How does a nanobody grip a surface where greasy side chains, charged groups and exposed backbone lie side by side? This site, on a hydrolase from an Acidimicrobiaceae bacterium, spreads all three across helices, loops and a short stretch of strand.

Target sequence: MIKKRVYIFDIDDTLIIHTQDQNDYYKMDNDGTLEGLIQHLEKDGVYIYTNGTYGHGVGVVENLKIGKHVIEIFARDTIPFMKPYAESFDYVKSKIQEQMQDFTIEYLFFDDLLDNLRTAKGIGWTTIWINPNASSKERYVDYSFSNIYQALLYFNLKKL

Starting nanobody: QVQLVESGGGLVQAGDSLRLSCAASGLTSRLYRMGWFRQAPGREREFVASITYSRNTDYGTDSVKGRFAISRDNAKNTMYLQMNSLKPEDTAVYYCAAVRNLRNTDEYDYWGQGTQVTVSS

All structures and changes in binding described here are computed, and none has been checked by experiment. Residues are numbered sequentially along each chain, without an antibody scheme. Substitutions are always in the binder, and each design is built from and compared with the best so far, called the reference.

## Design 1

Q: What does L102Y do in CDR3?

A: Predicted binding is reduced. The binder's Leu102 nestles among target Val61, Val70, Glu72 and Ile73, with backbone hydrogen bonds to Val70 and Ile71. Tyrosine may be too bulky for this mostly nonpolar spot, though the variant cannot be placed reliably. Leucine stays.

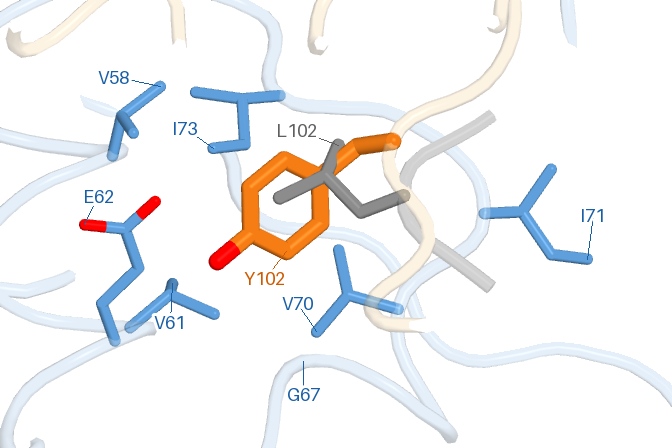
L102Y, with the old side chain gray, the new one orange, and target residues including Val61, Val70 and Ile73 blue. The close-ups each come from a single predicted structure, whose polar contacts are dashed; the text counts only contacts that most of the models share.

## Design 2

Q: How does R103Y fare next door?

A: It is computed to be unfavorable and is dropped. The binder's Arg103 lies along target Lys68 through Ile71 and hydrogen-bonds to Val70, backbone to backbone. Without a dependable model of the variant, the cause is unclear.

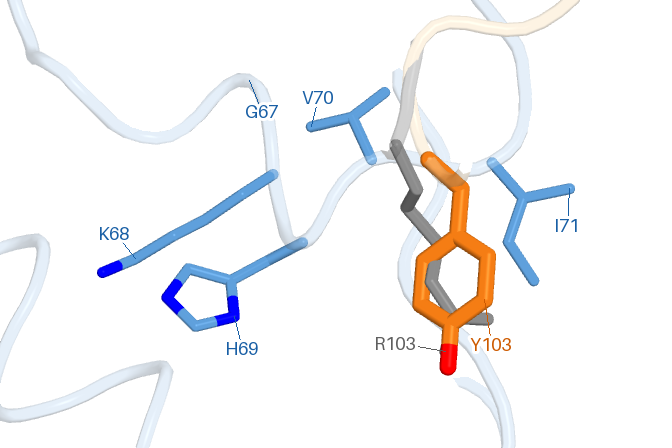
R103Y beside target Gly67 through Ile71.

## Design 3

Q: What follows from S54V+L102I?

A: Predicted binding is reduced, so neither is kept. Valine lacks the hydroxyl with which CDR2 Ser54 can hydrogen-bond to target Glu62, and isoleucine branches closer to the backbone than leucine does. Either could be responsible, and the binding geometry is uncertain.

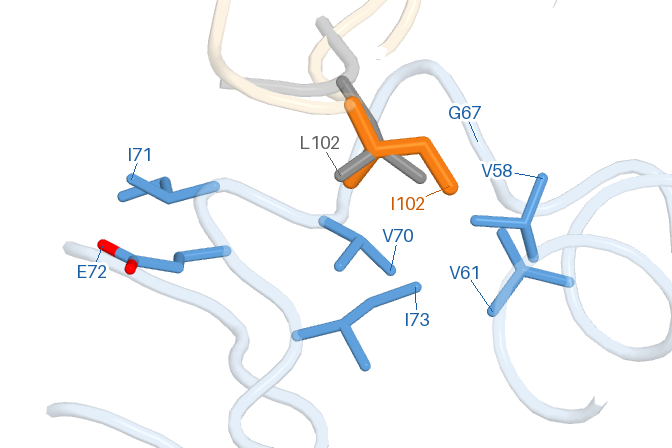
L102I among target Val61, Val70 and Ile73.

## Design 4

Q: What happens with R30K+L31V in CDR1?

A: Predicted binding is improved, and this becomes the reference. Binder Lys30 rests on target Tyr54 and Thr78 as arginine did, but gives up the salt bridge to Asp77. Binder residue 31 only grazes Tyr54 before and after, while Thr28 gains contact with target Thr78. The loop may settle better, but neither substitution can be credited alone.

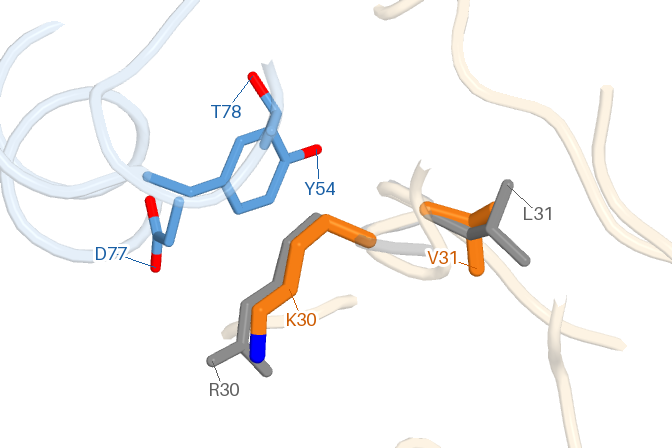
R30K+L31V near target Tyr54, Asp77 and Thr78.

## Design 5

Q: What is the effect of Y53H+R100S?

A: The pair is computed to be strongly unfavorable and is discarded. In the reference, CDR2 Tyr53 covers target Tyr54, Gly55 and Val58, and CDR3 Arg100 forms a salt bridge with target Glu72. No reliable complex emerges, but histidine plausibly covers less of the helix, and serine cannot supply the charge.

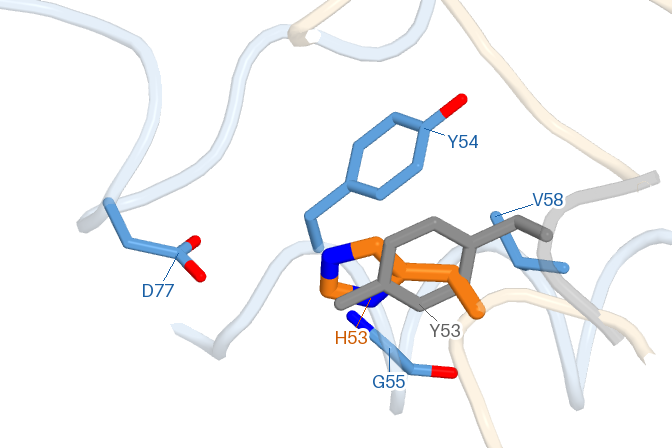
Y53H against target Tyr54, Gly55 and Val58.

## Design 6

Q: How does T28K+R100L+L102V+R103Y compare?

A: Predicted binding is reduced, and the reference stands. Binder Lys28 leaves target Thr78, and Leu100 forfeits the Glu72 salt bridge. Val102 still touches target Val70 and Ile73 but loses its backbone hydrogen bonds, while Tyr103 lets go of target Lys68 and His69.

Binder Tyr32, Tyr53 and Asn101 also lose contacts. New links from binder Lys30 to target Asp77 and from binder Thr52 to target Glu62 apparently do not compensate.

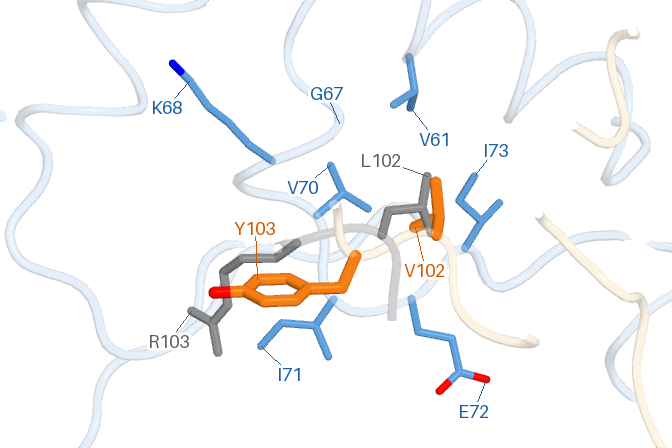
L102V+R103Y with target Lys68, Val70, Ile71 and Ile73.

## Design 7

Q: What does S54Y do in CDR2?

A: Predicted binding is greatly reduced, so serine stays. The small binder Ser54 hydrogen-bonds to Glu62 on the target helix. An aromatic ring probably cannot fit while preserving that bond, although the variant has no trustworthy structure to confirm this.

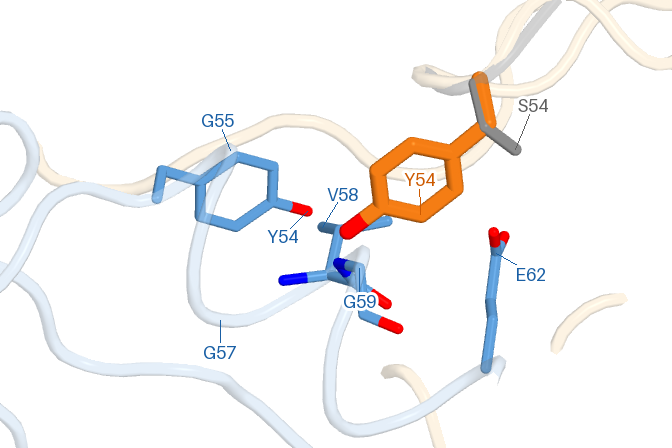
S54Y laid onto the earlier design's pose, near target Val58, Gly59 and Glu62.

## Design 8

Q: What does R103Y do now that the reference carries R30K+L31V?

A: Predicted binding is essentially unchanged, and arginine is retained. Binder Tyr103 keeps contact with target Lys68 and Ile71, loses His69, and moves its backbone hydrogen bond from Val70 to Gly67. The contrast with design 2 suggests that a substitution's effect depends on the surrounding sequence.

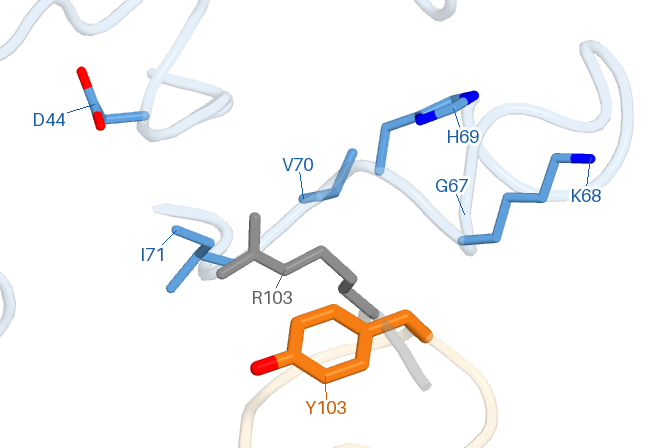
R103Y with target Gly67, Lys68, His69 and Ile71.

## Design 9

Q: What comes of V31Y+R100Y+N101G+R103H?

A: The set is computed to be highly unfavorable and is not adopted. It removes the charge facing target Glu72 and the asparagine side chain lying on Ile71, alters the residue along Lys68 and His69, and adds bulk near Tyr54. The variant cannot be positioned with confidence, and these effects cannot be separated.

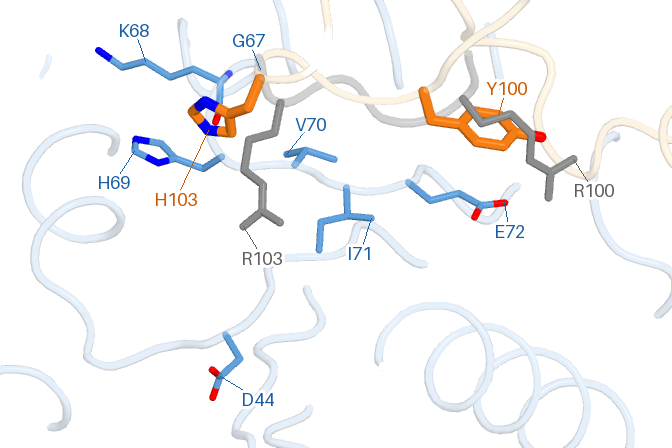
R100Y+R103H laid onto the earlier design's pose, near target Lys68, His69 and Glu72.

## Design 10

Q: How does L27I fare in CDR1?

A: It is computed to be about neutral, and the reference is kept. Neither isomer makes a lasting contact with the target, which probably explains the indifference.

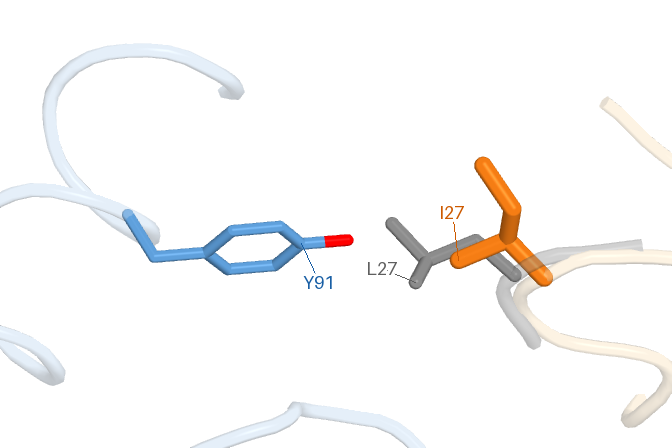
L27I with target Tyr91.

## Design 11

Q: What results from T28M+Y32L+R100K+L102Q?

A: Predicted binding is sharply reduced, and all are dropped. Binder Tyr32 lies on target Val58 and hydrogen-bonds to Glu62, a bond that a leucine side chain cannot make. Gln102 brings a polar amide to the position facing target Val70 and Ile73. Both are plausible causes, but no convincing complex is obtained, and the substitutions facing Thr78 and Glu72 may contribute.

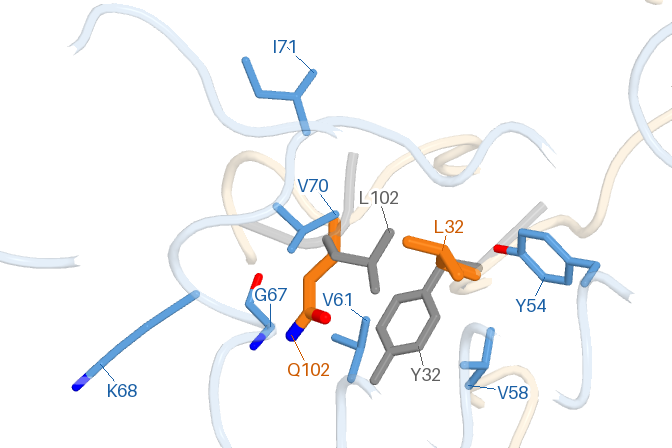
Y32L+L102Q laid onto the earlier design's pose, near target Tyr54, Val58 and Val70.

## Design 12

Q: What about T28I+V31A+S54R+L102I?

A: This is computed to be strongly unfavorable, leaving the reference in place. Arginine might seem a good partner for target Glu62, yet the design yields no reliable binding geometry. As in design 3, binder Ser54 and Leu102 are both replaced, so poor fit at either is possible, and the CDR1 substitutions cannot be excluded.

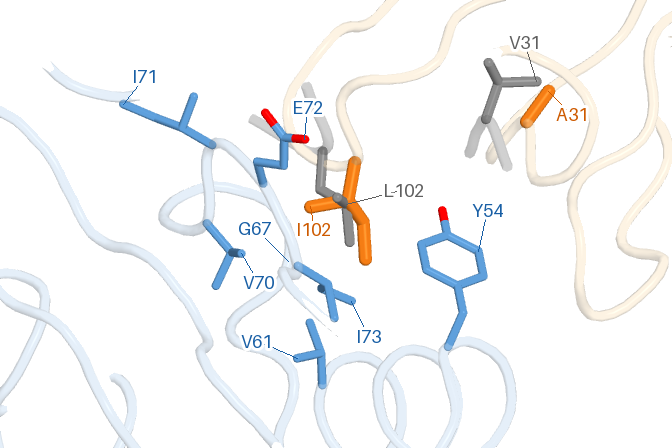
V31A+L102I with target Tyr54, Val61, Val70 and Ile73.

## Design 13

Q: What does N56R do in CDR2?

A: It is computed to be favorable and joins the reference. Binder residue 56 only brushes target Glu62 in either form, and Thr28 loses its contact with target Thr78, so the contacts do not explain the gain. Longer-range attraction to Glu62 is one possibility.

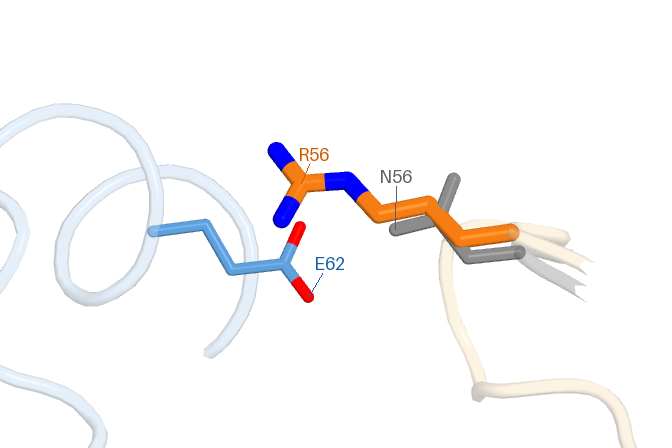
N56R near target Glu62.

## Design 14

Q: How does K30G+V99T+R103A+T105S compare?

A: Predicted binding is improved, and the whole set is carried forward. Binder Gly30 trades packing against target Tyr54 and Thr78 for a backbone hydrogen bond to Tyr54, while neighboring Ser29 gains one to the backbone of target Asp77. Binder Ala103 still touches target Lys68 and His69 and now bonds to Gly67 and Val70, backbone to backbone.

Binder residues 99 and 105 make no stable contact before or after, and Arg100 loses its salt bridge to target Glu72. Smaller side chains may let the backbones approach, though no substitution is isolated.

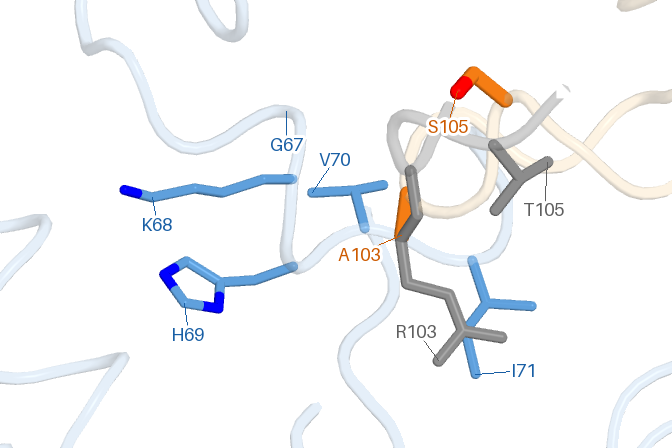
R103A+T105S beside target Gly67 through Ile71.

## Design 15

Q: What happens with L27A+R56W?

A: Predicted binding is about unchanged, so the reference remains. Only glancing contacts disappear, those of binder Leu27 with target Tyr91 and binder Arg56 with target Glu62. Unless the substitutions offset each other, positive charge at 56 is dispensable, which weakens the electrostatic reading of design 13.

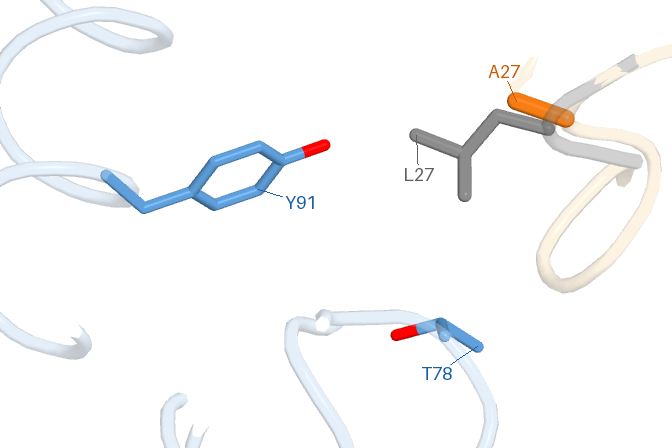
L27A with target Thr78 and Tyr91.

## Design 16

Q: What is the effect of Y53G?

A: Predicted binding is greatly reduced, and tyrosine stays. Glycine removes the ring covering target Tyr54, Gly55 and Val58 and may also loosen CDR2. The variant has no dependable pose, but this lone substitution points directly to binder Tyr53 as important.

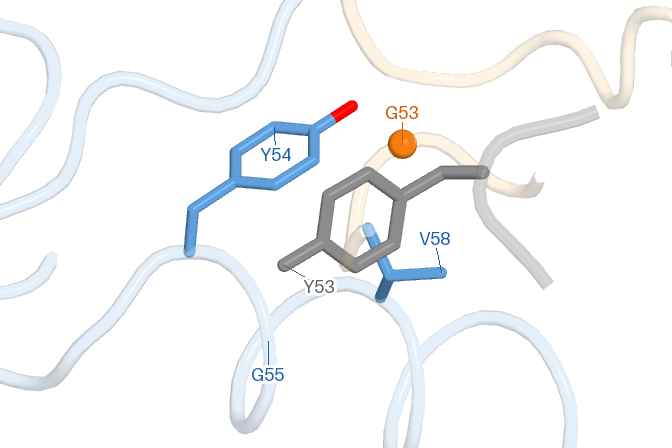
Y53G opposite target Tyr54, Gly55 and Val58.

## What the target wants

The best overall is design 14, carrying R30G+L31V+N56R+V99T+R103A+T105S relative to the start. Its predicted binding is greatly improved, and its interface is modelled with moderate confidence.

Final sequence: QVQLVESGGGLVQAGDSLRLSCAASGLTSGVYRMGWFRQAPGREREFVASITYSRRTDYGTDSVKGRFAISRDNAKNTMYLQMNSLKPEDTAVYYCAATRNLANSDEYDYWGQGTQVTVSS

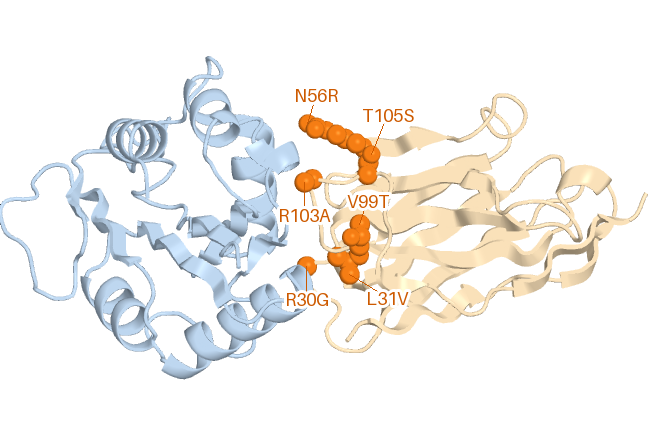
The final complex, with the target pale blue, the binder pale orange, and side chains that differ from the start as orange spheres.

Against the target helix, the predictions favor a tyrosine at binder position 53 to cover target Tyr54, Gly55 and Val58, and a small hydrogen-bonding serine at 54 for Glu62. Binder Tyr32 also engages Val58 and Glu62, though it is never changed alone. In CDR3 they favor Leu102 against target Val70 and Ile73, with binder Arg100 and Asn101 resting on Glu72 and Ile71.

Small residues at binder positions 30 and 103 are favored as part of a set, and they come with backbone hydrogen bonds. Arginine is preferred to asparagine at 56, for unclear reasons. The best design does without the starting salt bridges to target Asp77 and Glu72. The predictions argue against stripping the ring from 53, putting bulk at 54, or exchanging Leu102 for an aromatic residue or, less certainly, a polar or beta-branched one.